Researcher: A loop tyrosine, the second of an adjacent pair, marks our site on primo-2, the low molecular weight phosphotyrosine protein phosphatase 2 of Drosophila melanogaster.

The target is: MGKRSQKSSVLMVCVGNLCRSPIAEAVMRDLVARAGLQGEWHVESAGIEDWHSGHQPDERALNVLARHNIEYNGKARVLAPEDFLEFDYIFAMDLSNLAALRRMAPKGTTAKLLILGNFGLKPDERIIEDPYYDIGEASFEEIYRQCSIACRNFLKQARLKQIM

The starting nanobody is: EVQLVESGGGLVQPGGSLTLSCAASGSTFSIYALAWYRQAPGKKRELVAGITSGGRTVYMDSVKGRFTISRDNAKNSVYLQMNSLRAEDTAVYYCAAHTWSEPYGRLDYWGQGTLVTVSS

Modelled complex:
């Protein structure tokens, strides 16, 4: 709470906080660090469902991140009502996630609820699909690619507005 | 440990119906995401339908509207109702249970498979 009073804050959200949102969080945090912006940006992730709270991410997500030299030590947590007031941006991975966010948002919500893929991805790639039931790591690598483009594009846009 | 046993496969004519069942022993299903996958000859195993512990479902496009996944946690069972069957639905169907185990992460359990043949 106190550390976010002077930072822009981003929350990445998917259903379980095991597959997509950890990748998005890790990618955004890595981009912030590489740009020397750790003092200006706070990044977390959370899930809509709570039965995975405390679990590490899907091993396939961790493997993809490791192949791209990104370490991730976070654990799954459930989205809380406070998140809608404490974060500047809450990113959904797909339309189902966005609909859930809108239903859960308390009256007076100040966070912007957005689709992550709307930042810089082509129209047919803007939905970051749930890989949970997929076999193998190919869909996780695609998610990494989508998150990389979207997070980079978002960060660029956000920084231009802050300068102006 | 979880052991999964599928049943209900067999030969059926195009347009027909079949119900697959999967029962677990050794653990309760209530915390698991459950799914049916299938593998046709020479193809990779692919998701057919999934159901979360909270009851939300997902279906591959080609079966949506024809197949229904359901779960009965009290009986440790998951079902796949298959209607309007087509020749392309011919495959070995596998039941799967997906969970997370501390500290090992994701754990997947698979049944041995049950053959569904759709042929006139």
């Amino acid at each position: 709470m106190g550390k976010r009073s002077q930072k822009s804050s981003v929350l990445m959200v998917c259903v379980g906080n095991l597959c997509r949102s950890p990748i998005a969080e890790a990618v955004m945090r890595d981009l912030v660090a590489r740009a020397g912006l750790q003092g200006e940006w706070h990044v977390e992730s959370a899930g809509i469902e709570d039965w995975h709270s405390g679990h590490q991410p899907d091993e396939r997500a961790l493997n993809v991140l490791a192949r791209h030299n990104i370490e991730y030590n976070g654990k799954a947590r459930v989205l809380a009502p406070e998140d809608f007031l404490e974060f500047d941006y809450i990113f959904a991975m797909d339309l189902s996630n966005l609909a859930a966010l809108r239903r859960m948002a308390p009256k007076g919500t100040t966070a912007k609820l957005l689709i992550l893929g709307n930042f810089g991805l082509k129209p047919d790639e803007r939905i970051i699909e749930d890989p949970y039931y997929d076999i193998g790591e190919a869909s996780f690598e695609e998610i990494y690619r989508q998150c990389s483009i979207a997070c980079r594009n978002f960060l660029k846009q956000a920084r231009l507005k802050q300068i102006m | 440990e979880v052991q999964l046993v599928e049943s209900g496969g067999g030969l059926v004519q195009p347009g027909g119906s079949l119900t697959l069942s999967c029962a677990a022993s050794g653990s309760t299903f209530s915390i698991y995401a459950l799914a049916w996958y299938r593998q046709a000859p020479g193809k990779k195993r692919e998701l057919v339908a999934g159901i979360t512990s909270g009851g939300r479902t997902v279906y591959m496009d080609s079966v949506k509207g024809r197949f229904t996944i359901s779960r009965d946690n009290a009986k440790n069972s998951v079902y796949l109702q298959m209607n309007s069957l087509r020749a392309e639905d011919t495959a070995v169907y596998y039941c799967a249970a997906h969970t997370w185990s501390e500290p090992y992460g994701r754990l997947d359990y698979w049944g041995q498979g049950t053959l569904v043949t759709v042929s006139s």

Modeller: Every structure and outcome here is predicted rather than measured. Numbering runs sequentially along each chain, following no antibody scheme.

Researcher: The first step is W100N/R106W, in the binder's CDR3. What happens?

Modeller: The start has no reliable pose, so its contacts are unknown. Predicted affinity stays equally poor. The variant has no reliable pose either, and the start remains the incumbent, our best so far.

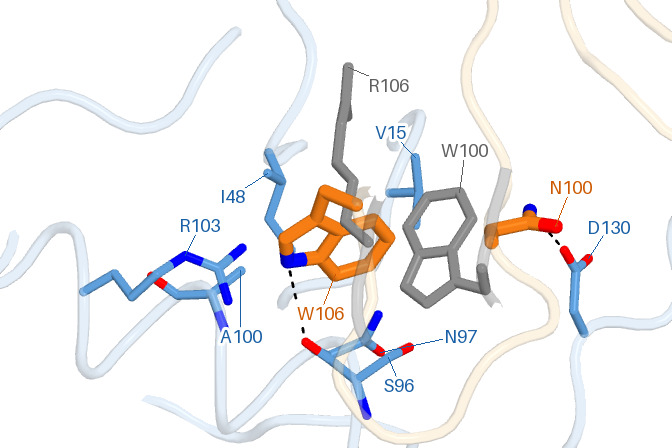
W100N/R106W near target Val15, Ser96 and Asp130, with the old binder overlaid on the new pose, old side chains gray, new ones orange and target residues blue. Each close-up shows one of several predicted models, with close polar atoms joined by dashes; the text counts only contacts that most of the models share.

Researcher: And I31R, adding a charge to CDR1?

Modeller: Ile31 has no assignable partner. Predicted affinity is just as low, and placement stays uncertain.

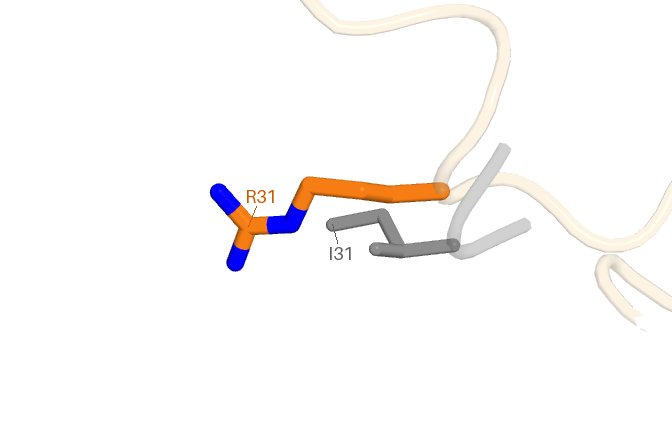
I31R, with no target residue close enough to draw.

Researcher: What about I31S/A33F/V58R, across CDR1 and CDR2?

Modeller: The old contacts are again unknown. Predicted affinity is unchanged, with no trustworthy interface to interpret.

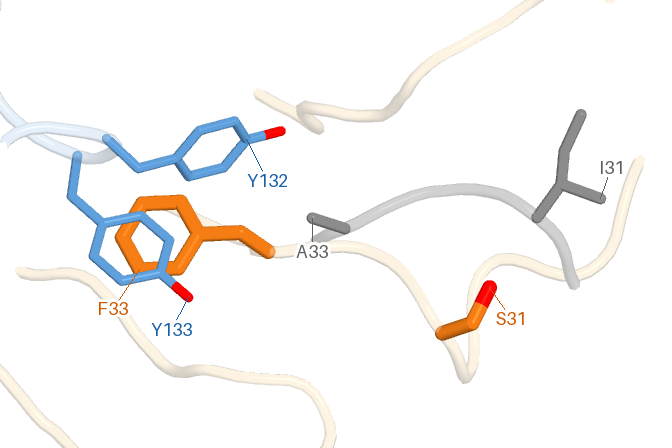
I31S/A33F beside target Tyr132 and Tyr133.

Researcher: V58R alone?

Modeller: Val58 has no known contact. Predicted affinity hardly moves. Arginine alone does not settle the pose, so the start stands.

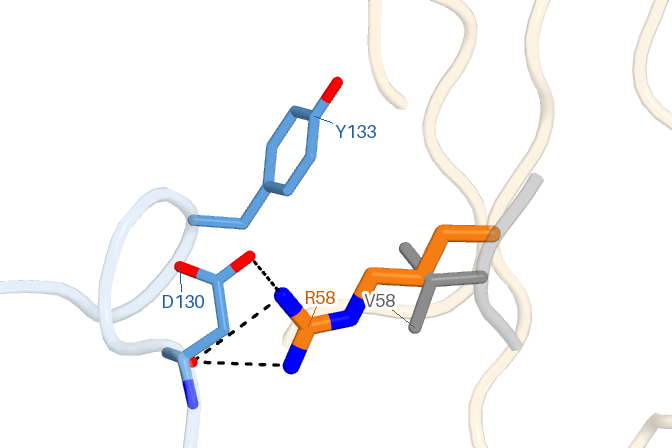
V58R beside target Asp130 and Tyr133.

Researcher: And S53H/V58R, both in CDR2?

Modeller: Neither old residue can be placed against the target. Predicted affinity increases, and this becomes the incumbent. His53 rests against target Trp51, while Arg58 hydrogen-bonds to the backbone of target Asp130. Since V58R alone does little, histidine makes the difference in this pairing, probably by offering the tryptophan a ring.

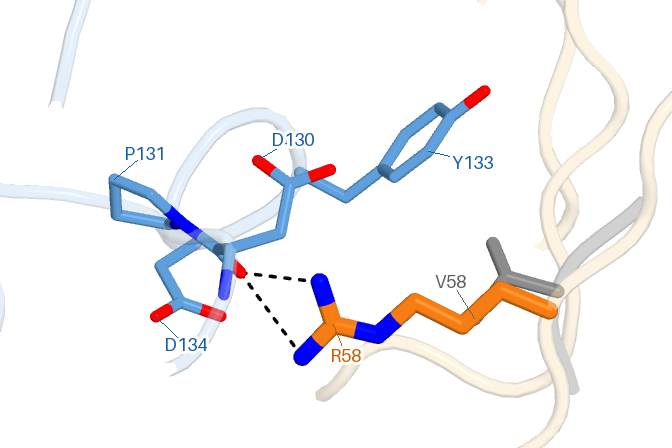
V58R with target Asp130, Pro131, Tyr133 and Asp134.

Researcher: What does F29S/H53Y/Y104S/L107T do?

Modeller: His53 lies on target Trp51, CDR3's Tyr104 grazes target Glu59, and Phe29 in CDR1 and Leu107 in CDR3 lack steady partners. Predicted affinity increases greatly, so all four carry forward. Tyr53 keeps the Trp51 contact, and Ser29 brushes that ring. Binder Tyr32 now hydrogen-bonds to target Glu49 and packs against target Trp51 and His52, while binder Ala33 leaves target Tyr132. Better aromatic packing may explain the gain, but no substitution is isolated.

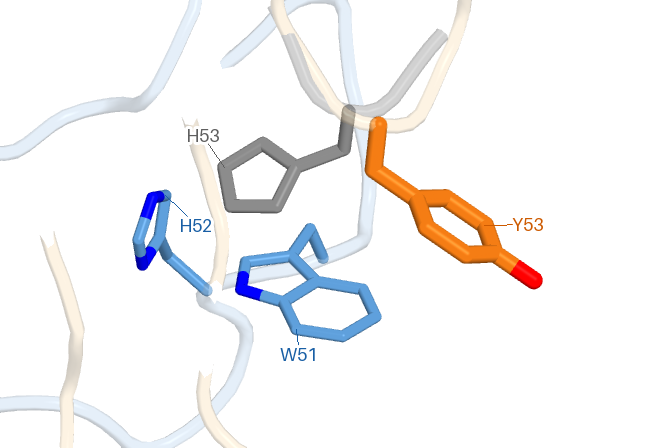
H53Y beside target Trp51 and His52.

Researcher: Next, S29F/D61K/T107E?

Modeller: Ser29 skims target Trp51; framework Asp61 and CDR3's Thr107 hold nothing. Predicted affinity is about level, and the incumbent stays. Phe29 also only skims the ring, and neither new charge finds a partner.

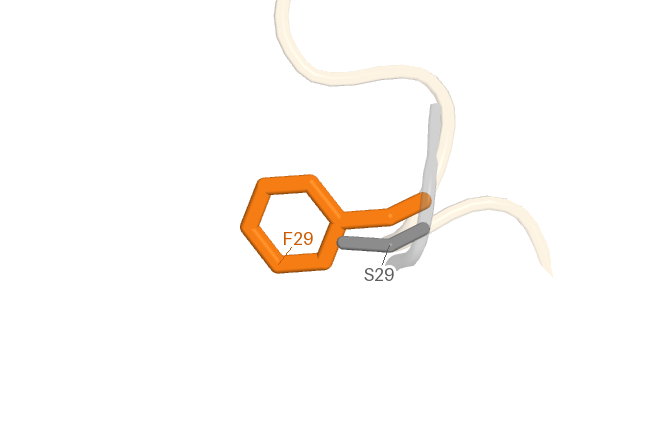
S29F, with no target residue within drawing distance.

Researcher: And S29F/A97T?

Modeller: Ser29 has that same light contact, and Ala97, at the base of CDR3, has none. Predicted affinity increases slightly, and both are kept. Neither new residue steadily touches the target. Binder Ser30 gains packing with target Trp51 and binder Tyr32 with target Glu49, while binder Trp100 and Arg106 lose packing with target Gln56 and Tyr132, respectively. The effect seems indirect.

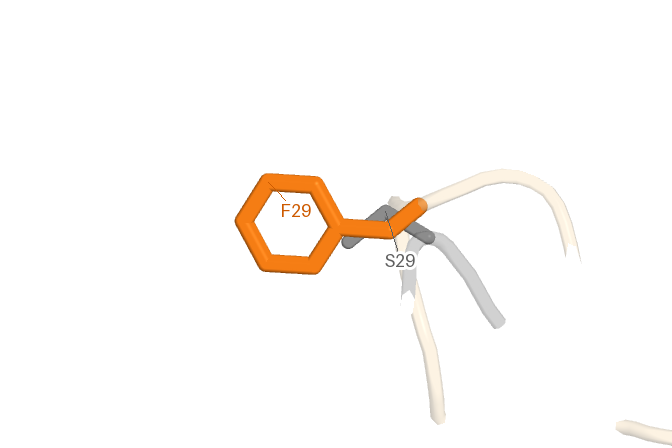
S29F, with no target residue near enough to show.

Researcher: What follows from I51F/Y53L/S101A/R106W?

Modeller: Binder Ile51 grazes target Tyr133, Tyr53 sits on target Trp51, and Ser101 brushes target His55. Arg106 forms a salt bridge with target Asp58, near the like-charged target Arg60, and hydrogen-bonds to target Tyr132's backbone. Predicted affinity decreases sharply, so nothing is kept. The pose shifts, with Trp106 against target Leu18, His52, Asp58 and Tyr132, Leu53 against target Trp51 and Tyr132, and Phe51's backbone bonded to target Tyr133. Losing the salt bridge and binder Tyr32's bond to Glu49 plausibly outweighs these contacts.

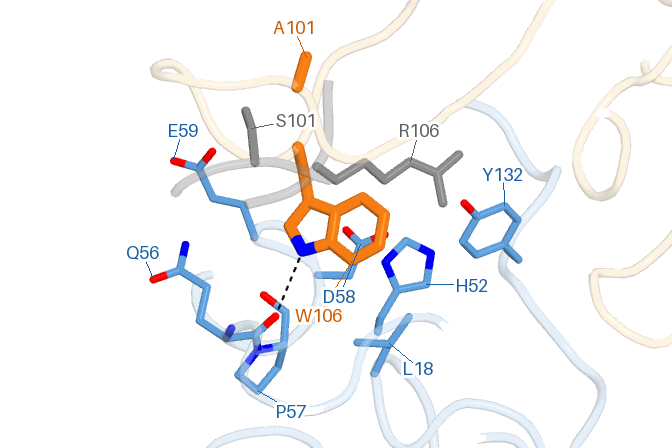
S101A/R106W among target Leu18, His52, Gln56, Asp58 and Tyr132.

Researcher: And I51M/W100H/E102N/R106M?

Modeller: Ile51 and Arg106 begin as just described. Trp100 lies against target Leu18, His52, His55 and Asp58, and Glu102 grazes that His55. Predicted affinity decreases steeply, and the incumbent stands. No reliable pose survives, perhaps because the large ring and salt bridge go together, though the four changes cannot be separated.

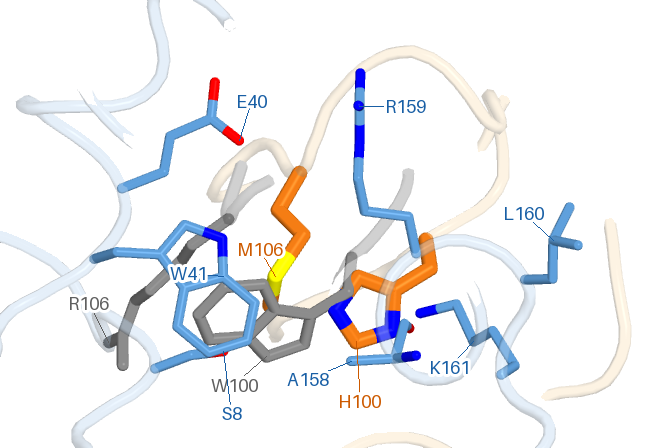
W100H/R106M, with the old binder overlaid on the new pose, near target Glu40, Trp41 and Arg159.

Researcher: How about S30R/G54S/R58K/T97A/S104H?

Modeller: Ser30 touches target Trp51, Arg58 holds target Asp130's backbone and Tyr133, and Ser104 brushes target Gln56; Gly54 and Thr97 lack partners. A slight increase in predicted affinity makes this the incumbent. Arg30, Lys58 and His104 preserve those contacts, and Ser54 just reaches target Glu49. Binder Arg106 regains packing with target Tyr132, while binder Trp100 leaves target His52 and Asp58. No single cause stands out.

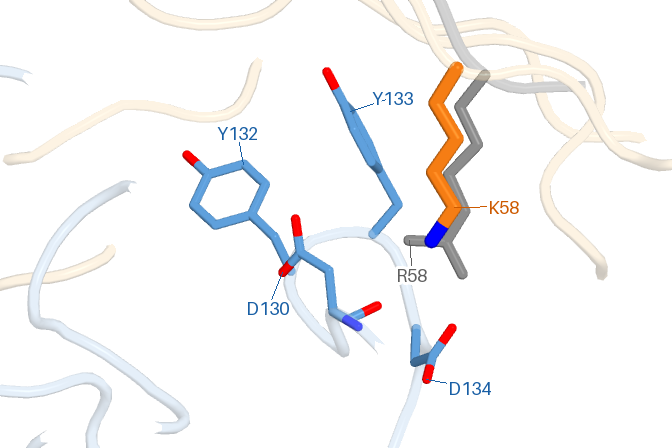
R58K with target Asp130, Tyr132, Tyr133 and Asp134.

Researcher: Then F29V/S54G/G105A?

Modeller: Phe29 has no steady contact, Ser54 grazes target Glu49, and CDR3's Gly105 grazes target Gln56. Predicted affinity decreases, so these are dropped. Ala105 packs against Gln56 and binder Trp100 regains target His52, but Gly54 loses Glu49 and binder Lys58 loses its bond to target Asp130. Those polar losses may be responsible.

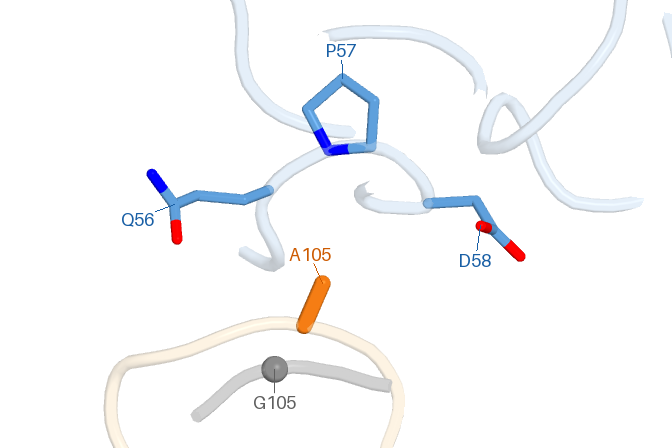
G105A beside target Gln56, Pro57 and Asp58.

Researcher: What of S54H/H98Y?

Modeller: Ser54 sits by target Glu49, and CDR3's His98 lies against target Tyr132 and Tyr133. Here predicted affinity decreases, leaving the incumbent in place. Tyr98 keeps both partners, His54 meets target Trp51, and CDR3 gains hydrogen bonds to target His55 and Gln56. The contacts do not explain the decline.

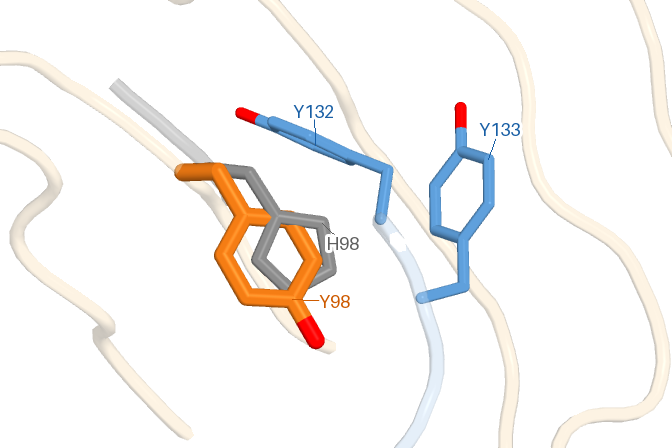
H98Y beside target Tyr132 and Tyr133.

Researcher: And F29V/S54A?

Modeller: Of the old pair, only Ser54 reaches the target, at Glu49. Predicted affinity is essentially unchanged, and neither is adopted. Ala54 brushes Glu49 too, suggesting the hydroxyl matters little. Binder Arg56 gains a salt bridge to target Asp130, while binder Tyr53 leaves target Trp51.

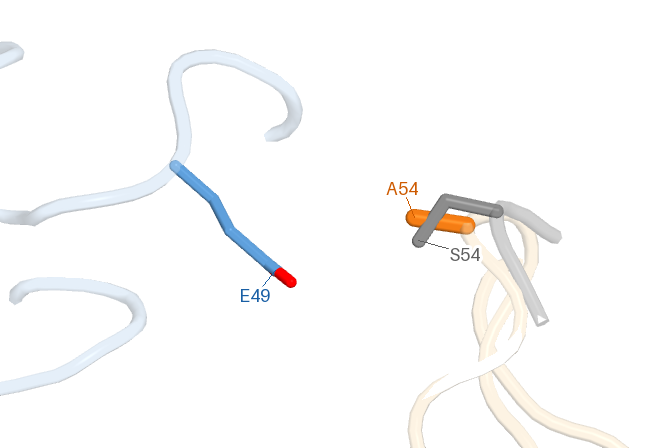
S54A beside target Glu49.

Researcher: What about F29V/M60A?

Modeller: Neither Phe29 nor framework Met60 steadily contacts the target. Predicted affinity increases a little, and both carry forward. The smaller replacements find no partners either, so contacts offer no explanation.

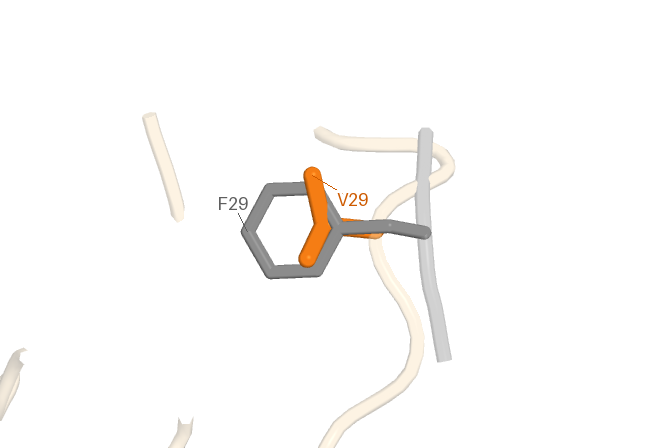
F29V, with no target residue close enough to appear.

Researcher: And T52S/S54G/H104S?

Modeller: Binder Thr52 and Ser54, in CDR2, lightly touch target Tyr133 and Glu49, respectively, and His104 skims target Gln56. Predicted affinity decreases, so the incumbent holds. Ser52 brushes both Glu49 and Tyr133, but Gly54 and Ser104 have no steady partners. Binder Arg56 gains a hydrogen bond to target Ser96, and binder Trp100 reaches target Leu18 and His52. Both steps that restore Gly54 lower predicted affinity, perhaps by loosening the loop near Glu49, though neither isolates that substitution.

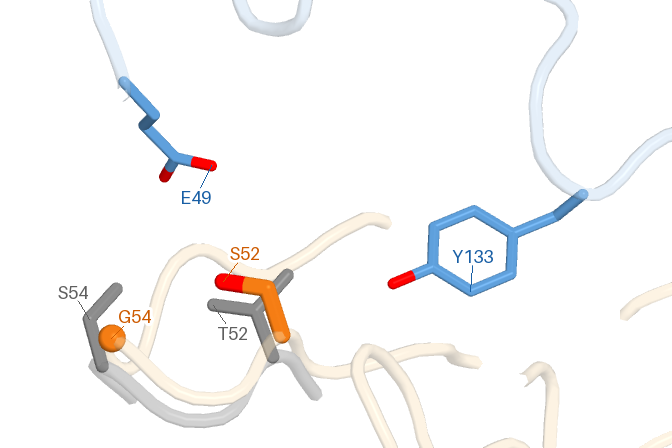
T52S/S54G beside target Glu49 and Tyr133.

Researcher: Which design is best overall?

Modeller: The incumbent from the F29V/M60A step, with a confidently modelled interface and predicted affinity far above the start. It carries F29V/S30R/S53Y/G54S/V58K/M60A/Y104H/L107T.

Its sequence is: EVQLVESGGGLVQPGGSLTLSCAASGSTVRIYALAWYRQAPGKKRELVAGITYSGRTKYADSVKGRFTISRDNAKNSVYLQMNSLRAEDTAVYYCAAHTWSEPHGRTDYWGQGTLVTVSS

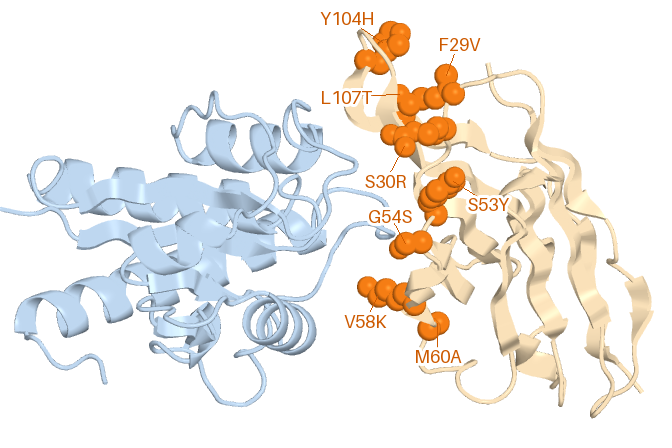
The whole final complex, target pale blue and binder pale orange, with side chains that differ from the start as orange spheres.

Researcher: So what does this target want from a binder?

Modeller: The predictions favor packing around its aromatic loop residues. Target Trp51 takes a ring at binder position 53, alongside binder Arg30 and Tyr32. Target Glu49 pairs with that tyrosine and binder Arg56. Target Tyr133 is surrounded by binder Ala33, Ala35, Tyr37, Leu47 and His98, plus a long, positive side chain at 58, arginine or lysine, that reaches target Asp130's backbone. In CDR3, they favor keeping Trp100 against target His55 and Gln56, and Arg106 paired with target Asp58.

They disfavor the combinations that replace Trp100 or Arg106, return position 54 to glycine, or enlarge 54 and 98 together. Each warning rests on grouped substitutions, and those steps show that added contacts need not raise predicted affinity.